Side-chain swaps in a minibinder against septicolysin

The target was septicolysin from Candida.

Target sequence: MKLASALKLRSNLDKQLSELIRTITSGLVVQEGMTKPNPDENYSKYIAKLAELEKLIVNINYTNIQTIVHFKDRDVSISELILLKKEITEIVNIVDSILRESEESKIDDVNDIKMVSVVDRDKYQERLEAAKEEKLAIEMILEEANWGFDLRGY

Starting binder sequence: GPHRERILPLLKELIEAFEGGASYEDLVERAKELVAVADEKDTEKSKRLSNYFRILLDNFEDVAKKPESAEAARPRLARAMAYILRAVQQ

In silico complex, binder last:
């Protein structure tokens, strides 16, 4: 299967495990005379799905470490590119916060003491756009890689 | 295939609207339509296209929220749309 399909399957297995937990825990005490859930069957289904999920996670992690893609004149693993995306996202967030907290509406005089911004807003706007451009480039490469490579077994 | 034949014209119309200076609110609505059409099928190809269109939608929504950034954002949005168009045509 494609790596992207494996990632979707992981998400679906997580959802199914959560649904099984709710089914198991909500059906343990029932009205007398009502049809009983079978907790042993649901427990067995849960254990089988949990084992399937764990094996899938190992294979996804193995594939992400072993698969090399090209980014900005260097070769990196999918795992490294995911971490670079996380880093650039945090840079976007902090630069956006600096710009938001230095808006003219945040600058109020305090008891006739003039308040001023210490932020060069043009510089930080340029930083924000550069970070968003890098984030978008990483997202496109990751999506291409997720559909371009097959899941590998450990 | 037939599903790609629906998506490709809508994507080209979005690109033409962008190049013609359409509002980012209009571009958001056009991107939502592309996501909805891609989501009609549960194939690997349709899911790939939906993810590309969601990335584009998020970027249009970001610019719509901060109109002062619109001019600065145009080069990265143009590159993203060119990339996605190439992906759809394959």
């Amino acid at each position: 299967m494609k790596l992207a399909s494996a990632l979707k399957l992981r998400s679906n297995l997580d959802k199914q495990l959560s649904e099984l937990i709710r089914t198991i825990t909500s059906g343990l005490v029932v009205q007398e005379g009502m049809t009983k859930p079978n907790p042993d069957e649901n427990y067995s289904k849960y254990i089988a799905k949990l084992a399937e999920l764990e094996k899938l996670i190992v294979n996804i992690n193995y594939t992400n470490i072993q698969t090399i893609v090209h980014f900005k004149d260097r070769d990196v693993s999918i795992s490294e590119l995911i971490l670079l995306k996380k880093e650039i996202t945090e840079i976007v967030n902090i630069v956006d916060s600096i710009l938001r907290e230095s808006e003219e509406s945040k600058i109020d005089d305090v008891n006739d003491i003039k308040m001023v911004s210490v932020v060069d807003r043009d510089k930080y706007q340029e930083r924000l756009e550069a970070a968003k451009e890098e984030k978008l480039a990483i997202e496109m490469i990751l999506e291409e890689a997720n559909w371009g490579f097959d899941l590998r077994g450990y | 295939g037939p599903h790609r034949e629906r998506i490709l014209p809508l994507l080209k119309e979005l690109i033409e609207a962008f190049e013609g200076g359409a509002s980012y609110e209009d571009l958001v609505e056009r991107a939502k339509e592309l996501v909805a059409v891609a989501d009609e099928k549960d194939t690997e190809k349709s899911k790939r296209l939906s993810n590309y269109f969601r990335i584009l939608l998020d970027n249009f929504e970001d610019v719509a929220k901060k109109p002062e950034s619109a001019e600065a954002a145009r080069p990265r949005l143009a590159r993203a749309m060119a990339y996605i168009l190439r992906a759809v045509q394959q």

Every structure here was predicted, and each statement about binding rests on computed assessments of those interfaces, not on measurement.

The first mutant was A87K, in binder helix 4, where Ala87 had no consistent contact with the target. Computed binding stayed about level. Lys87 formed a salt bridge with target Glu144, but an exposed ion pair may gain little over leaving both charges in water. The starting design remained the incumbent.

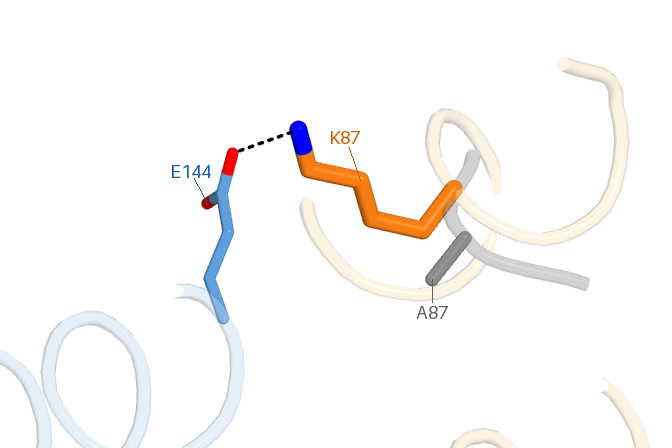
A87K beside target Glu144, with the old side chain in gray, the new one in orange and target residues in blue. These views use one predicted model apiece and draw its polar contacts as dashes; some don't hold up in repeat predictions, and the text doesn't count them.

Next came R48K in binder helix 3, where Arg48 lay against target Trp147. This mutant was predicted to bind more tightly and became the incumbent. Lys48 kept the tryptophan contact and added a salt bridge to target Glu144. The bridge was not necessarily the cause, since a smaller side chain might simply fit better here.

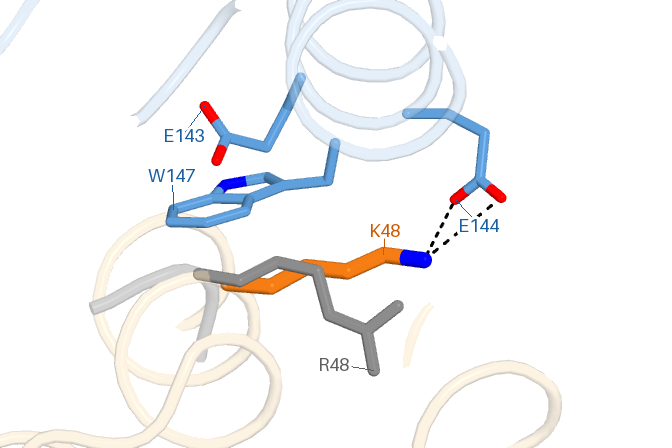
R48K with target Glu143, Glu144 and Trp147.

Y52K replaced a helix 3 tyrosine that rested on target Met140 and Glu143 and hydrogen-bonded to Glu144. Computed binding went down sharply. Lys52 only grazed the glutamates and lost Met140, while binder Asn59 lost target Leu136. Nearby acids apparently could not compensate for putting a charge where a nonpolar surface had covered the methionine.

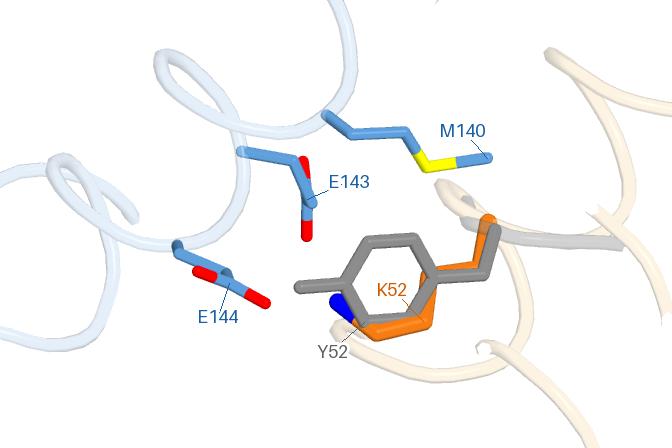
Y52K with target Met140, Glu143 and Glu144.

R76K altered a helix 4 arginine that lay across target Glu129, Lys132, Glu133 and Leu136, forming a salt bridge with Glu129 while sitting near the like charge of Lys132. The mutant came out far behind in the prediction. It could not be placed reliably on the target, so its contacts were unknown. Positive charge alone seemed insufficient, and arginine's reach and flat guanidinium group may have mattered.

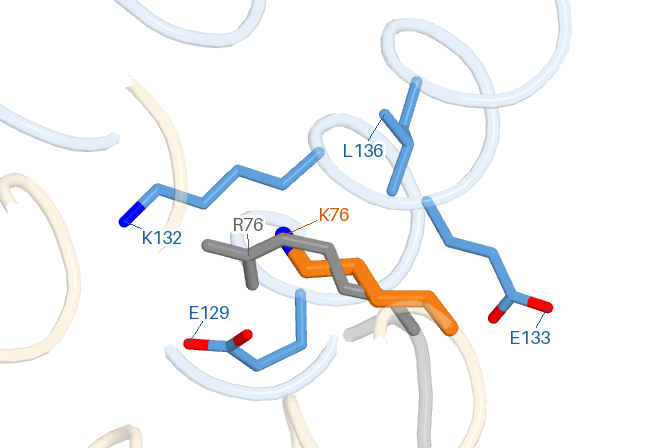
R76K with target Glu129, Lys132, Glu133 and Leu136.

In E44Y, the outgoing helix 3 glutamate had touched target Trp147. Weaker binding was predicted. Tyr44 also touched the tryptophan, and elsewhere binder Lys66 no longer sat close to target Lys132. Neither observation explained the decline, though the bulky ring may have been awkward at this end of the interface.

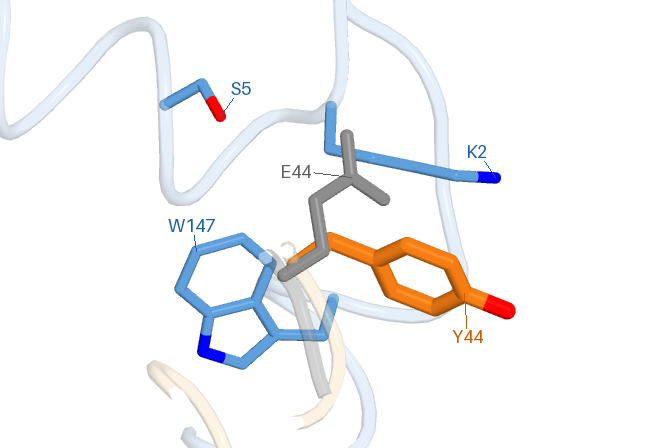
E44Y with target Lys2, Ser5 and Trp147.

K48Q exchanged the binder lysine that paired with target Glu144 and leaned on Trp147. The prediction was essentially unchanged, and Lys48 stayed. Gln48 held the tryptophan contact without a salt bridge, and binder Glu44 picked up target Lys2. This suggested that the bridge was dispensable and that the earlier gain owed more to replacing arginine with something smaller.

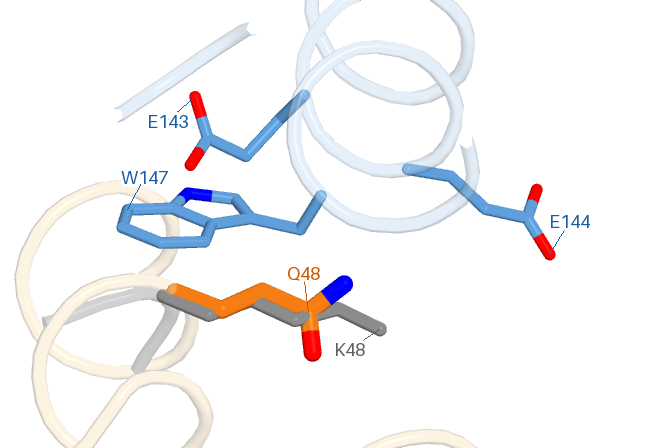
K48Q with target Glu143, Glu144 and Trp147.

I55L changed a helix 3 isoleucine that contacted target Glu139 and Met140. The mutant came out ahead in the prediction and took over as the incumbent, now R48K+I55L. Leu55 touched the same residues, so the contacts did not account for the gain. Leucine branches farther from the backbone and is more comfortable in a helix, either of which could have helped.

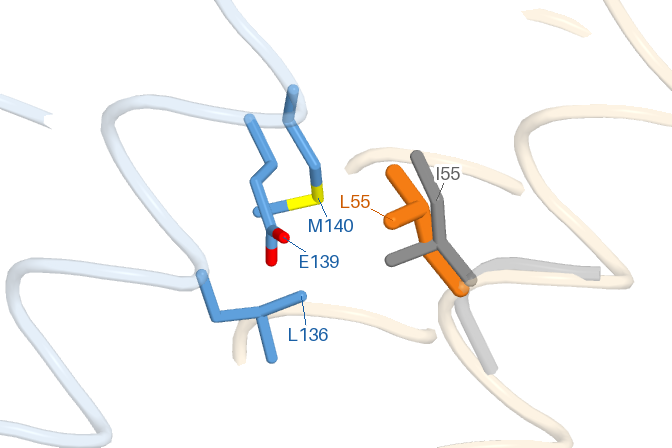
I55L with target Leu136, Glu139 and Met140.

L55R then put a charge in place of that leucine, which lay against target Glu139 and Met140. Computed binding went down. Arg55 touched Glu139 without forming a salt bridge and gave up Met140. Nonpolar contact with the methionine was probably worth more than a positive charge near the glutamate.

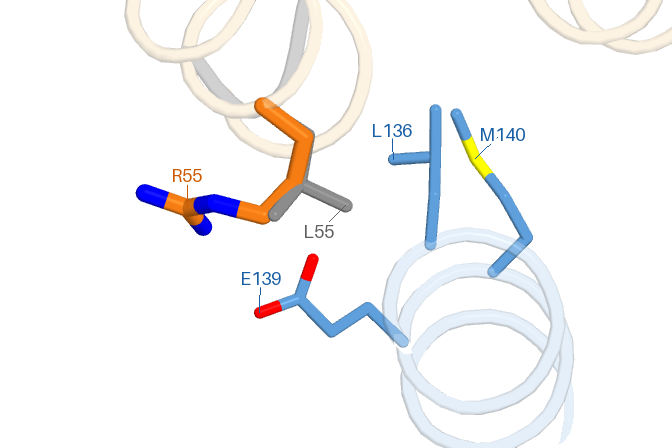
L55R with target Leu136, Glu139 and Met140.

E44S shortened the binder glutamate beside target Trp147. Predicted binding hardly moved, and Glu44 was retained. Ser44 still reached the tryptophan. The position appeared to need neither a negative charge nor a long side chain, even though it had not taken well to tyrosine.

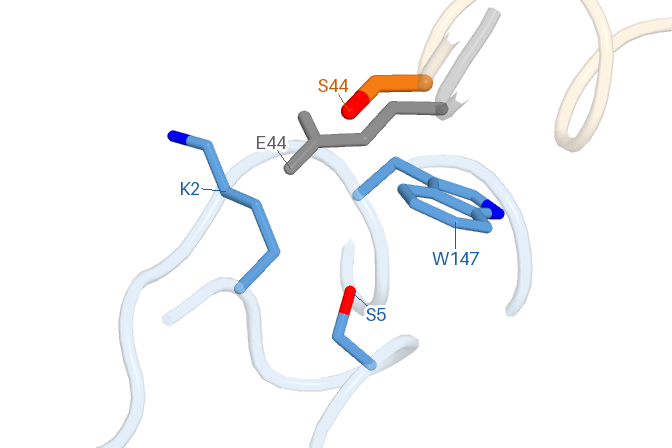
E44S with target Lys2, Ser5 and Trp147.

A80V enlarged a helix 4 alanine nestled against target Leu136 and Met140. This mutant was predicted to bind much more weakly. Val80 kept both contacts, but binder Tyr52 and Leu55 lost Met140, and binder Asn59 lost Leu136. The extra methyl groups likely acted as a wedge, holding helix 3 away from the target's hydrophobic patch.

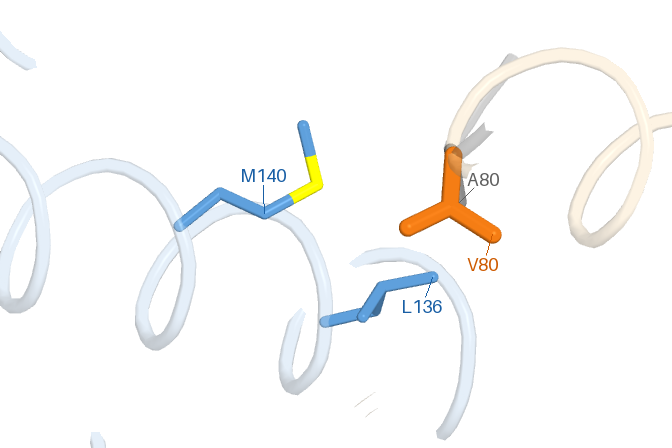
A80V with target Leu136 and Met140.

With R79Y, the swap fell on a helix 4 arginine that formed a salt bridge with target Glu133. The mutant drew roughly level in the prediction and was not kept. Tyr79 settled against target Ala137 instead, and binder Tyr52 gained a hydrogen bond to the backbone of target Glu144. These contacts may have offset the lost bridge, or the bridge may have contributed little.

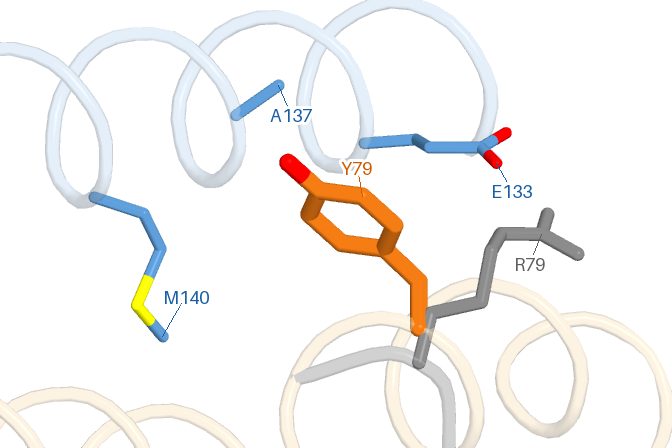
R79Y with target Glu133, Ala137 and Met140.

A72D replaced a helix 4 alanine that only brushed target Glu129. There was no appreciable change in computed binding, so Ala72 stayed. Asp72 made fuller contact with Glu129. Bringing acids together carried no evident cost, perhaps because this edge of the interface was open to water.

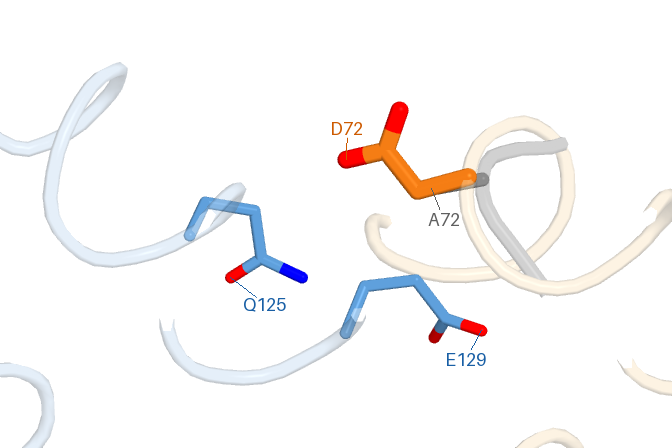
A72D with target Gln125 and Glu129.

A73M lengthened the neighboring binder alanine, which likewise had only glancing contact with target Glu129. Computed binding fell steeply. No trustworthy arrangement of the complex emerged, leaving no new contacts to interpret. Methionine may have crowded the interface or disturbed the binder's own helix packing.

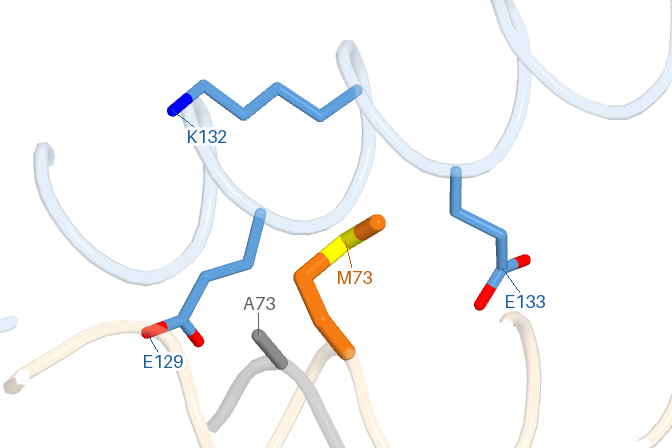
A73M with target Glu129, Lys132 and Glu133.

D62M removed the helix 3 aspartate that made a salt bridge with target Lys132. The mutant came out behind in the prediction. Met62 still lay against the lysine but could not balance its charge. An acid was plausibly useful here because binder Arg76 also placed a positive charge near Lys132.

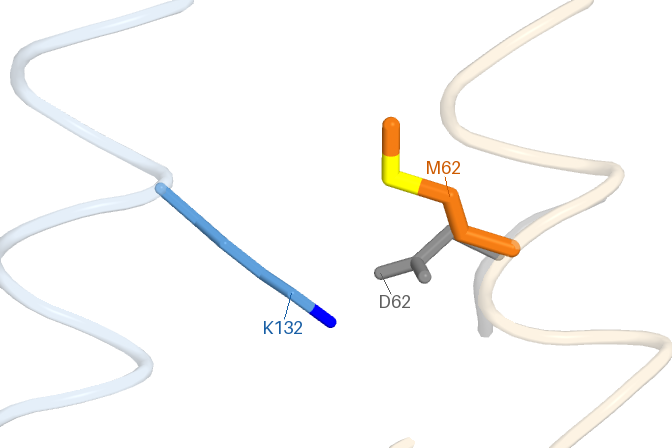
D62M with target Lys132.

Y52L returned to the binder tyrosine that covered target Met140 and Glu143 and hydrogen-bonded to Glu144. Computed binding went up, making R48K+Y52L+I55L the incumbent. Leu52 kept Met140 and Glu143 without the hydrogen bond. Binder Lys66 was also no longer close to target Lys132, but that had happened in level and losing mutants too. Set beside Y52K, the result suggested that nonpolar cover for Met140 mattered most, and that leucine supplied it with a better fit.

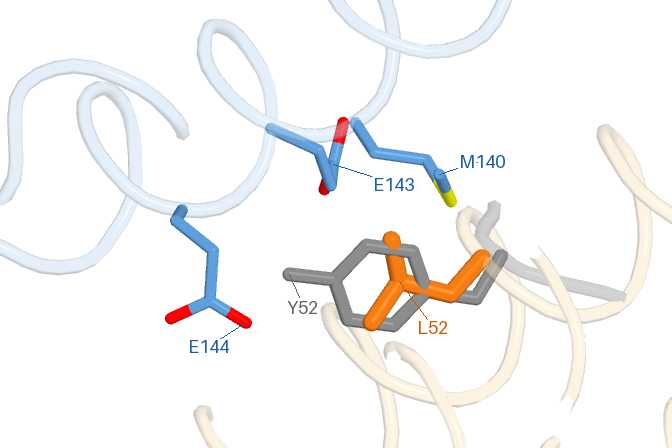
Y52L with target Met140, Glu143 and Glu144.

L55I restored the original isoleucine on this new background, where Leu55 touched target Glu139 and Met140. The reversion was predicted to bind more weakly. Ile55 retained only Glu139, and binder Leu52 and Ala80 lost Met140 as well. The shape of residue 55 thus seemed to affect how the whole cluster sat around the methionine.

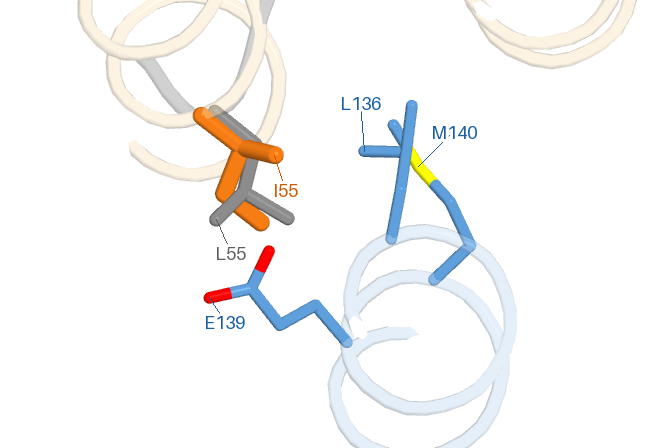
L55I with target Leu136, Glu139 and Met140.

R76S cut back the binder arginine that spanned target Glu129, Lys132, Glu133 and Leu136. A large drop in computed binding followed. Ser76 touched only Glu133, and the salt bridge to Glu129 was gone. Binder Ala72 gained contact with Glu129, while binder Lys66 came near the like charge of target Lys132. Together with R76K, this pointed to arginine's combination of length, shape and charge.

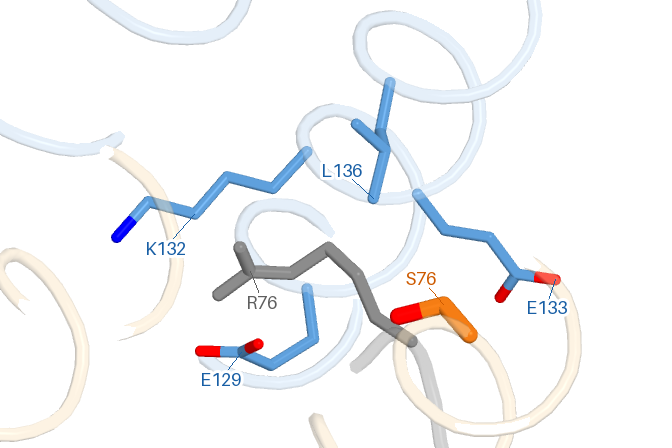
R76S with target Glu129, Lys132, Glu133 and Leu136.

K47L swapped a helix 3 lysine that rested against target Trp147. The prediction put the mutant about even with the incumbent, and Lys47 was kept. Leu47 made the same contact, so the hydrocarbon portion of lysine probably already served the tryptophan about as well as leucine could.

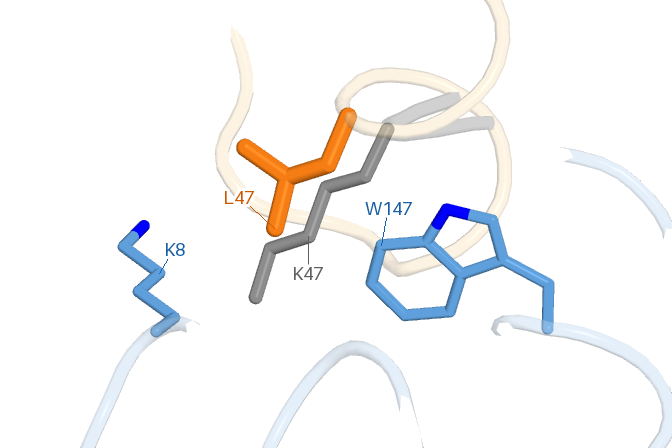
K47L with target Lys8 and Trp147.

The best design overall was R48K+Y52L+I55L. It had a confidently modelled interface and was predicted to bind far more tightly than the starting design.

Final binder sequence: GPHRERILPLLKELIEAFEGGASYEDLVERAKELVAVADEKDTEKSKKLSNLFRLLLDNFEDVAKKPESAEAARPRLARAMAYILRAVQQ

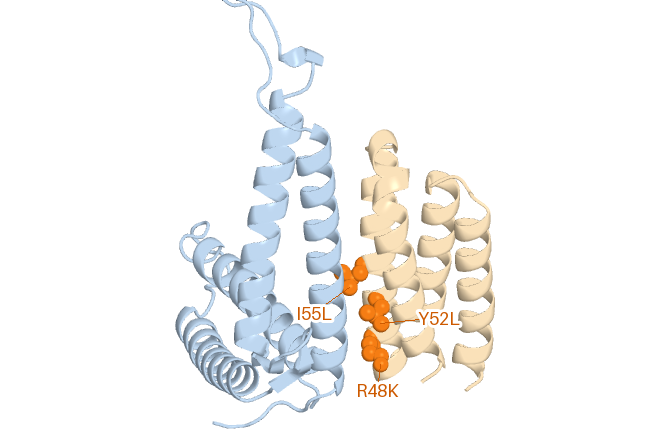
The whole final complex, with the target in pale blue, the binder in pale orange and the side chains that differ from the start as orange spheres.

The predictions favored a close nonpolar fit over target Leu136 and Met140, supplied by binder helices 3 and 4. Leucine did best among the residues tried at binder positions 52 and 55, and position 80 favored a small alanine. Positive charges at 52 or 55 were disfavored despite the surrounding glutamates, as were the β-branched isoleucine at 55 and valine at 80.

Around target Glu129 and Lys132, the predictions favored arginine at binder position 76, where neither lysine nor serine could stand in, along with an acid at 62 and alanine over methionine at 73. Near target Trp147, they preferred lysine at binder position 48 to arginine, with glutamine about as good as lysine. Binder positions 47, 72, 79 and 87 tolerated the swaps tried, and 44 accepted serine but not tyrosine. Binder Asn51, Asn59, Lys66 and Tyr83 also touched the target but were never varied. Overall, the predictions favored keeping Arg76 and Asp62, refining the fit around target Met140, and avoiding added bulk at binder positions 44, 73 and 80.